Researcher: The target is Escherichia coli CobU, a bifunctional adenosylcobalamin biosynthesis protein: MMILVTGGARSGKSRHAEALIGDSSQVLYIATSQILDDEMAARIEHHRQGRPEHWRTVERWQHLDELIHADINPNEVVLLECVTTMVTNLLFDYGGDKDPDEWDYQAMEQAINAEIQSLIAACQRCPAKVVLVTNEVGMGIVPESRLARHFRDIAGRVNQQLAAAANEVWLVVSGIGVKIK

The starting design is a 78-residue minibinder: SNLSDEEMDALIEEIKKILRANIPILKEELKRAEEAGDEEGARRVARRLNKYPQVLLMAQFGIDEDNVVLQARYLARQ

This is the structural model for those sequences.
């Protein structure tokens, strides 16, 4: 069962996703944030954000089929937080050392879509419930930079792919979750 | 996060300002390293130039704000 939880900045989407899981569930928490060095690893936000310590945590944003696989205990829940950070990491990994003004965004989106389709296929094979947290990034002022506009559009299309594949989609606004699928 | 919404807003705006100011400086450093044939220096600057726009992008969209703060602090120490 695949559930997508979306919302804007400070919407309460993370709290809503945790409420869907409940306190007694065994959780595989997939953090898509990038670790820059050992000092940052020691300060990693999952401990400072008060996440339950009995959750097992893995930090990764690609090859997620290695974590979300058919042999996961069906009594576990997988929580991925978040898709938007995953997209930023993939975008900058594929862009490499080139100036973002020089990036081939169409080719990069194709590569990102391949990772998203692999994630969807993994979620469909997984016997555990999978909760994916993402952001609504298209509701604000139109960004001026080429990078920001391409990211907004790519992230929006990624969210559409995930929402189409998900069994349930929750929109969180002002701390209130609304099931829209 | 232990910061109030107002405190986080102020911090995020300061982070954006610092990142925006440093990106053109890093672009010029990269150009000079490339013109000098300093491949190792160019790679070092390119890695920094890769991270500054990424953290700025996340800050602009309000994505993972606590992590944005941590990454910005890491970059400032480099």
């Amino acid at each position: 069962m695949m559930i997508l939880v979306t919302g804007g900045a400070r919407s309460g989407k993370s709290r809503h996703a945790e409420a869907l899981i409940g306190d007694s569930s065994q959780v595989l928490y997939i953090a898509t944030s990038q670790i820059l060095d050992d000092e940052m690893a020691a300060r990693i936000e999952h401990h400072r954000q008060g996440r339950p310590e009995h959750w097992r945590t893995v930090e990764r944003w690609q090859h997620l089929d290695e974590l979300i696989h058919a042999d996961i205990n069906p009594n576990e829940v997988v929580l991925l937080e978040c898709v938007t950070t995953m997209v930023t990491n993939l975008l900058f990994d594929y862009g490499g050392d080139k100036d973002p003004d020089e990036w081939d965004y169409q080719a990069m989106e194709q590569a990102i879509n391949a990772e998203i389709q692999s994630l969807i296929a993994a979620c469909q094979r997984c016997p555990a419930k999978v909760v994916l947290v993402t952001n609504e990034v298209g509701m604000g002022i139109v960004p001026e930079s080429r990078l920001a506009r391409h990211f907004r559009d790519i992230a929006g299309r990624v969210n559409q792919q995930l929402a189409a594949a998900a069994n349930e989609v929750w929109l969180v606004v002002s701390g209130i979750g609304v099931k829209i699928k | 996060s232990n910061l109030s919404d107002e405190e986080m807003d102020a911090l995020i705006e300061e982070i954006k300002k610092i990142l925006r100011a440093n990106i053109p400086i890093l672009k010029e450093e990269l150009k000079r390293a490339e013109e000098a044939g300093d491949e190792e220096g160019a790679r070092r600057v390119a890695r920094r130039l890769n991270k500054y726009p990424q953290v700025l992008l996340m800050a602009q969209f309000g994505i993972d704000e606590d992590n944005v703060v941590l990454q910005a602090r890491y970059l400032a120490r480099q």

How does it sit?

Modeller: The structures and outcomes here are all computed predictions, with no binding measured. Binder helix 2 lays P53, Q54, L57 and F61 across a largely hydrophobic target surface including F92, L147, A148 and F151. Helix 3 covers target L36 and M40, while helix 1 forms salt bridges to target R10 and D99.

Researcher: Does K27N/Y74L impair binding?

Modeller: No; predicted binding is left intact. Binder position 27 loses its salt bridge to target D99, and L74 keeps target L36 but releases D37. Binder R47 picks up D37, which may compensate. The start remains the running best.

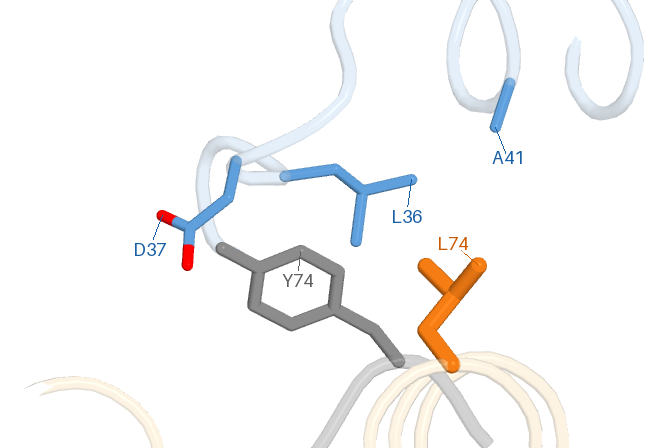
Y74L beside target L36, D37 and A41, with the old side chain gray, the new one orange and target residues blue. In every panel, a dashed line is a polar contact in that particular model; some don't hold up in repeat predictions, and the text doesn't count them.

Researcher: Say we engineer in K27N/Y74R. Gain, loss, or no real change?

Modeller: No real change is predicted, so neither edit is kept. The bridge to target D99 goes again, and arginine, like leucine, rests against target L36. Neither that bridge nor the tyrosine ring seems essential.

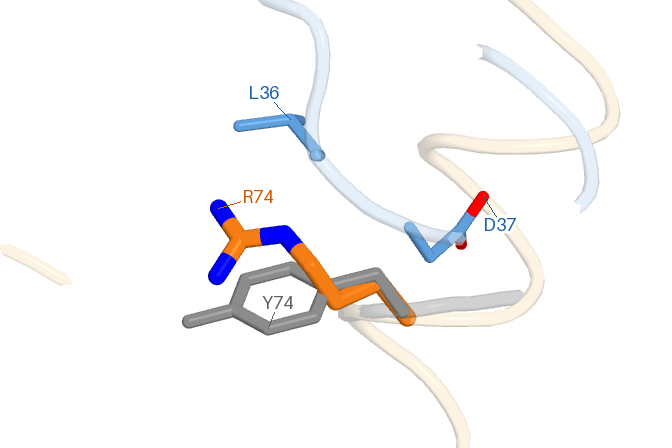
Y74R beside target L36 and D37.

Researcher: Is M58H/D66R harmful or helpful?

Modeller: Harmful, by the prediction, and both are dropped. H58 on helix 2 adds a hydrogen bond to target T88, and R66 on helix 3 adds one to target H47. But binder L70 leaves target R43, and binder R77 loses its bridge to target E39. Those losses, or the cost of burying a polar ring, may outweigh the gains.

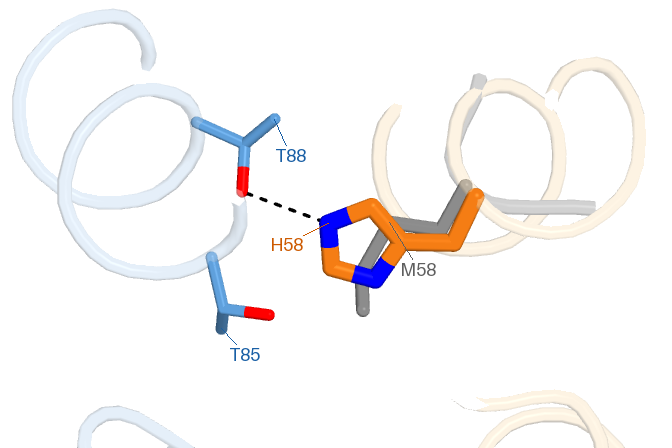
M58H beside target T85 and T88.

Researcher: Classify the effect of N50M/K51L/Q54K on affinity: enhancing, neutral, or detrimental?

Modeller: Slightly enhancing, as modelled, making this the running best. On helix 2, K54 keeps glutamine's contacts with target T88, N89 and F92 and takes over hydrogen bonding to target Q34 from position 51. M50 gives up hydrogen bonds to the target backbone and, like L51, only grazes the surface. No single edit can take the credit.

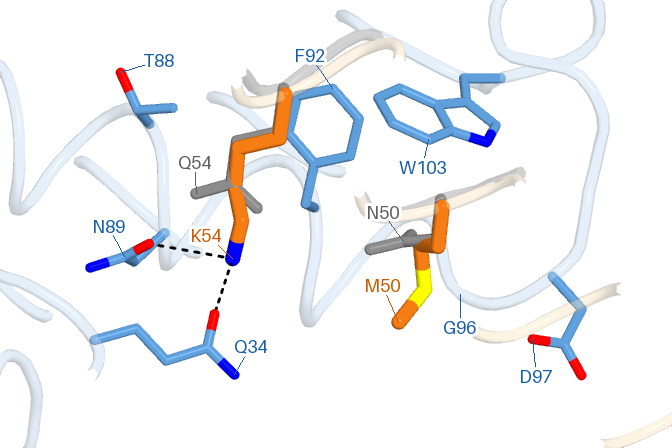
Q54K and N50M among target Q34, T88, N89, F92, G96 and D97.

Researcher: How does M50Y/D64S affect the thermodynamic favourability of binding?

Modeller: It is predicted to be essentially unaffected, so the running best stands. Y50 lies against target F92 and hydrogen-bonds to D93, while binder loop position 64 switches its hydrogen bond from target S33 to T85. Surface hydrogen bonds often gain little because they replace bonds to water.

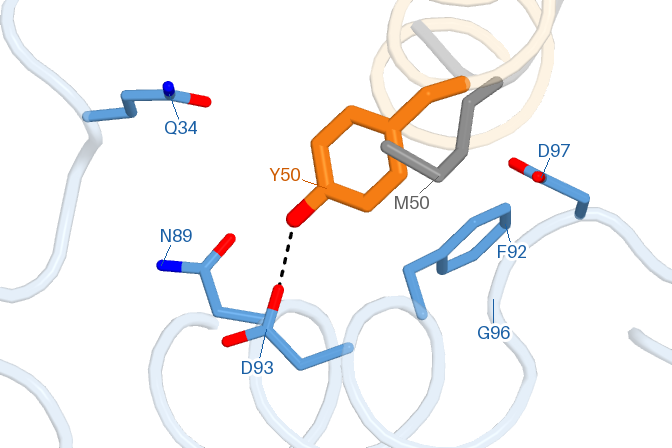
M50Y near target F92, D93, G96 and D97.

Researcher: Does D9I/D66Y make this a weaker binder?

Modeller: No, computed binding is about unchanged, and neither edit stays. I9 on helix 1 trades a salt bridge with target R10 for simple packing. Y66 meets target R43 and hydrogen-bonds to it, where aspartate made only faint contact. The two effects might cancel, or both be small.

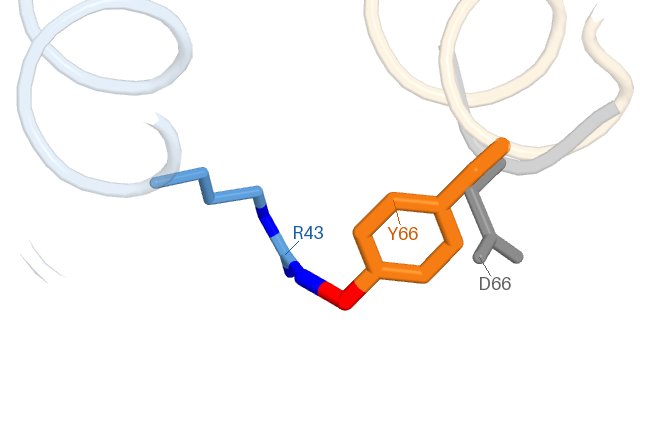
D66Y beside target R43.

Researcher: Does L51R/K54Q impair binding?

Modeller: No; it is expected to stay intact, and the running best holds. The restored Q54 hydrogen-bonds to target T88 and N89, while R51 takes over target Q34. It seems either binder position can supply a partner for Q34.

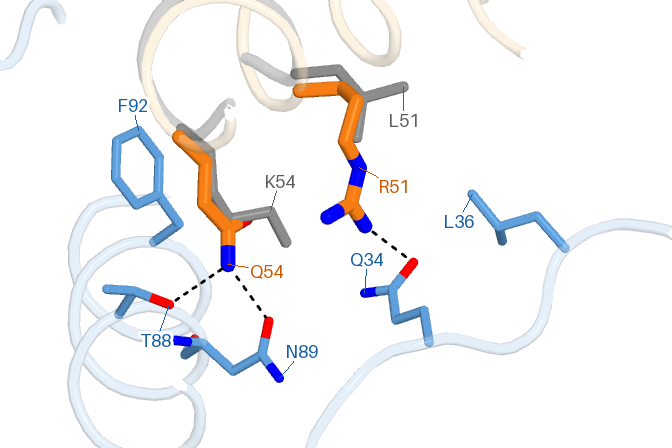
K54Q and L51R among target Q34, L36, T88, N89 and F92.

Researcher: Say we introduce K54Y/L57F. Gain, loss, or no real change?

Modeller: A large predicted loss, so both are discarded. Y54 loses the hydrogen bond to target Q34, and both new rings press against target T88 and F92. Binder F61 leaves target R152, and binder I63 leaves target T84. Two bulky rings one helical turn apart may crowd this patch.

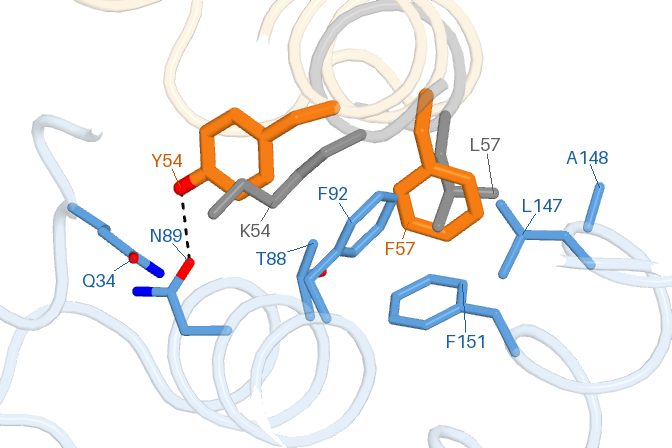
K54Y and L57F among target T88, N89, F92, L147, A148 and F151.

Researcher: Is N67H/Q71M harmful or helpful?

Modeller: Slightly helpful in the prediction, and both join the running best. On helix 3, N67 only skimmed the target, whereas H67 settles against target S33 and M40 and hydrogen-bonds to the Q34 backbone. M71 gives up that backbone bond and target L36 but keeps M40. The pair may fit around M40 more snugly.

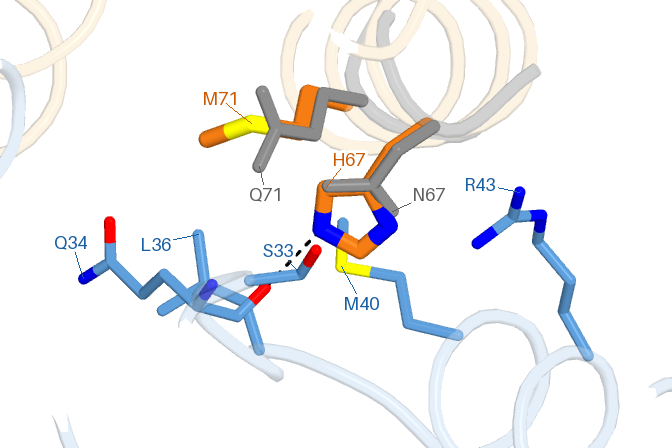
N67H and Q71M among target S33, Q34, L36, M40 and R43.

Researcher: Would you class M50T/D64W/H67L as enhancing, neutral, or detrimental?

Modeller: Strongly detrimental to modelled affinity; none is kept. T50 loses target G96 and D97. W64 and L67 abandon the hydrogen bonds to target S33 and Q34 and meet I35 instead, and the whole binder shifts. Those polar contacts may help hold it in register, though tryptophan's bulk could also displace it.

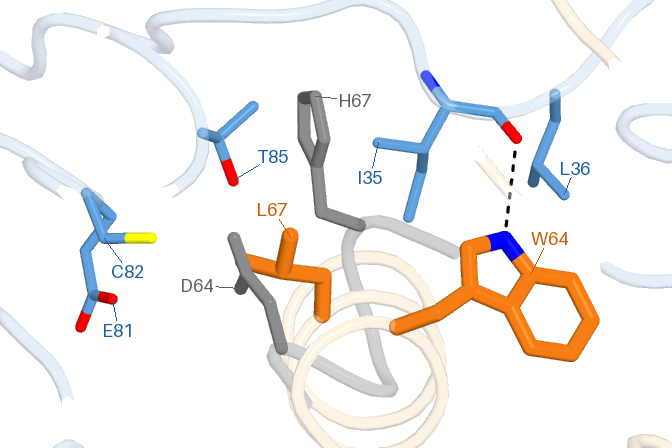
H67L and D64W near target I35, L36 and C82, with the old binder laid onto the new pose.

Researcher: What does M50Y/I63Y/M71V do to the favourability of binding?

Modeller: It goes down in the prediction, so the running best is unchanged. In the loop, Y63 keeps target T84 and F151 and adds a hydrogen bond to T88, but the shorter V71 loses target M40 and the binder moves. Y50 again reaches target F92 and D93. Its earlier tolerance points tentatively to the other two edits.

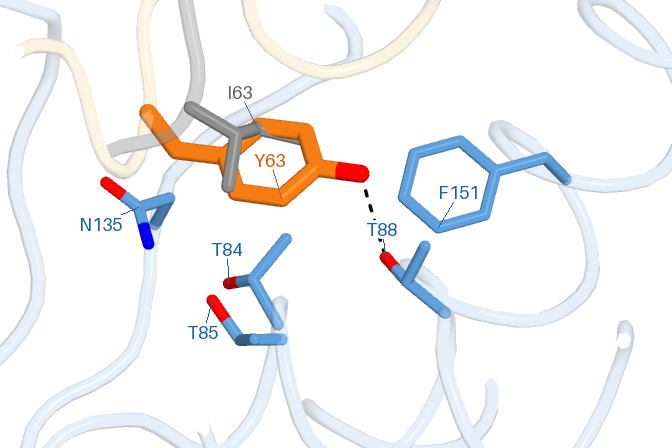
I63Y among target T84, T85, T88, N135 and F151.

Researcher: Does K17R/P53Y make it a weaker binder?

Modeller: No, a stronger one as predicted, and it becomes the running best. Y53 keeps target F92 and extends to P100, which binder M50 now meets too. Removing a proline may also steady helix 2. Position 17 on helix 1 has no lasting target contact before or after, so P53Y is the likelier cause, though it is not isolated.

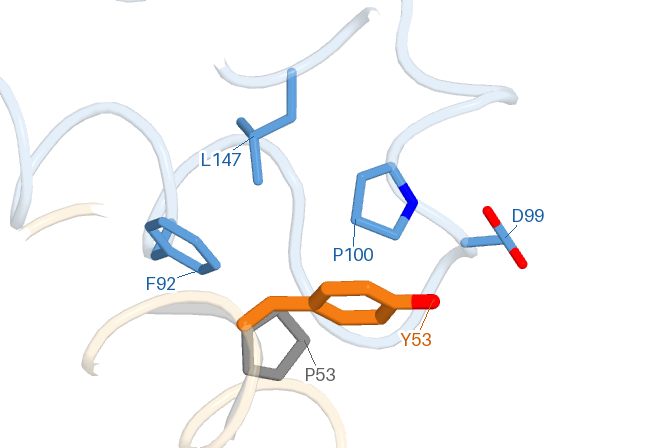
P53Y beside target F92, D99, P100 and L147.

Researcher: Does M50N/L57F/Y74S impair binding?

Modeller: No; modelled binding is about the same, and the edits are left out. N50 regains its hydrogen bonds to the target backbone, and S74 trades some packing for a hydrogen bond to target D37. F57 reaches target T88 and F92, while binder Y53 loses F92. So F57 can be accommodated, suggesting that the earlier loss involved Y54 or the two rings together.

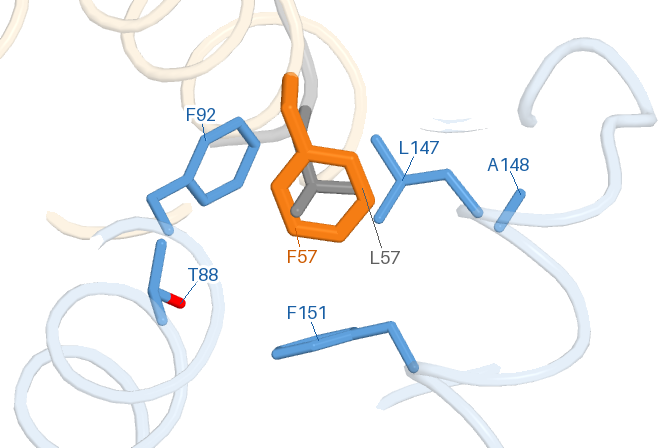
L57F among target T88, F92, L147, A148 and F151.

Researcher: Say we make Y53R/K54Q. Gain, loss, or no real change?

Modeller: No real change is expected, so the running best stays. R53 still spans target F92 and P100 and adds a salt bridge to D99, while Q54 retains hydrogen bonds to target Q34 and N89. Reach, or simply not being proline, may matter more at 53 than aromaticity.

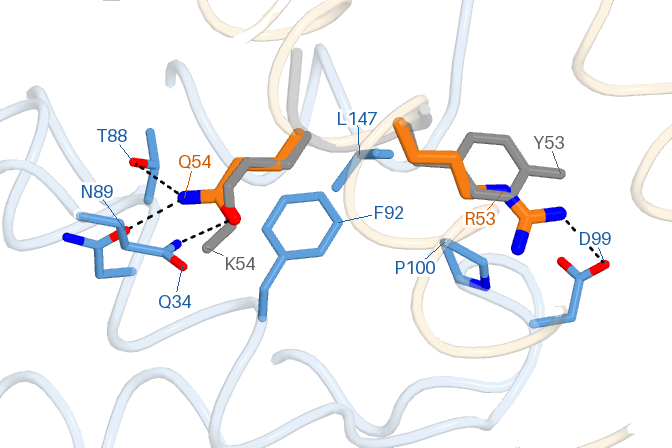
K54Q and Y53R among target Q34, T88, N89, F92, D99 and P100.

Researcher: Is M8T/R43N harmful or helpful?

Modeller: Neither, according to the prediction, and they are not carried forward. T8 on helix 1 touches target R10 as methionine did, and binder position 43 on helix 2 only brushes target D97 either way.

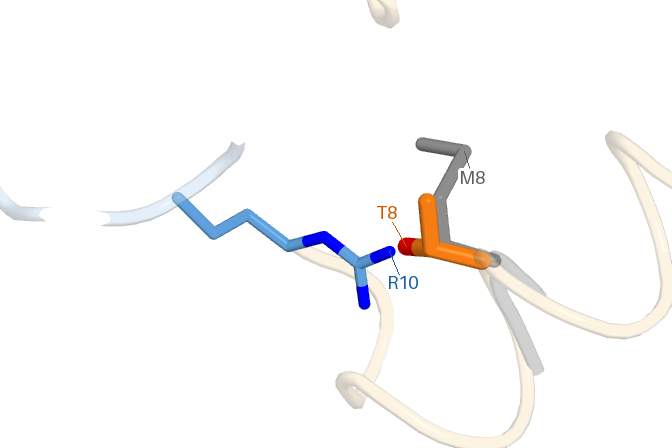
M8T beside target R10.

Researcher: Which design is best overall?

Modeller: The one carrying K17R/N50M/K51L/P53Y/Q54K/N67H/Q71M, predicted to be far better than the start, with a confidently modelled interface: SNLSDEEMDALIEEIKRILRANIPILKEELKRAEEAGDEEGARRVARRLMLYYKVLLMAQFGIDEDHVVLMARYLARQ

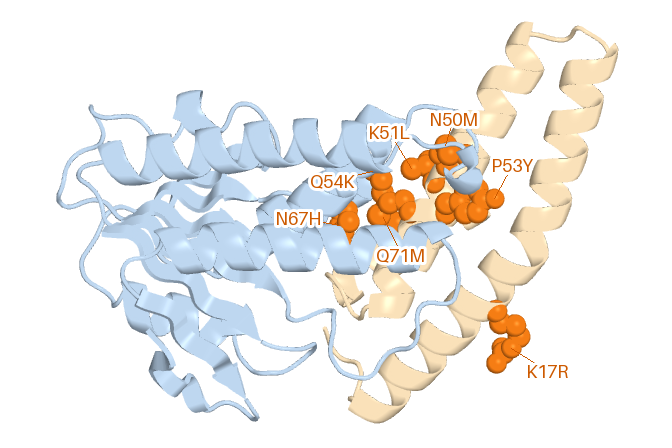
The final complex, target pale blue and binder pale orange, with side chains that differ from the start as orange spheres.

Researcher: What does this target want from a binder?

Modeller: The predictions favor a hydrophobic centre of binder L57, F61 and I63 around target F151, although F61 is never varied. Beside it, they favor a long side chain at 53, tyrosine or arginine, spanning target F92 and P100, and a flexible hydrogen-bond donor at 54, lysine or glutamine, facing target Q34 and N89. They also favor a small polar residue at 64, with H67 and M71 against target M40. Binder positions 8, 9, 27 and 74 appear more forgiving, and 50 accepts methionine, asparagine or tyrosine.

The combinations to avoid put rings at both 54 and 57, pair H58 with R66, or enlarge loop position 63 or 64 while replacing M71 or H67. Each warning rests on grouped edits, and each of those designs makes new contacts yet fares worse. The predictions favor adding contacts while leaving the binder seated as it is.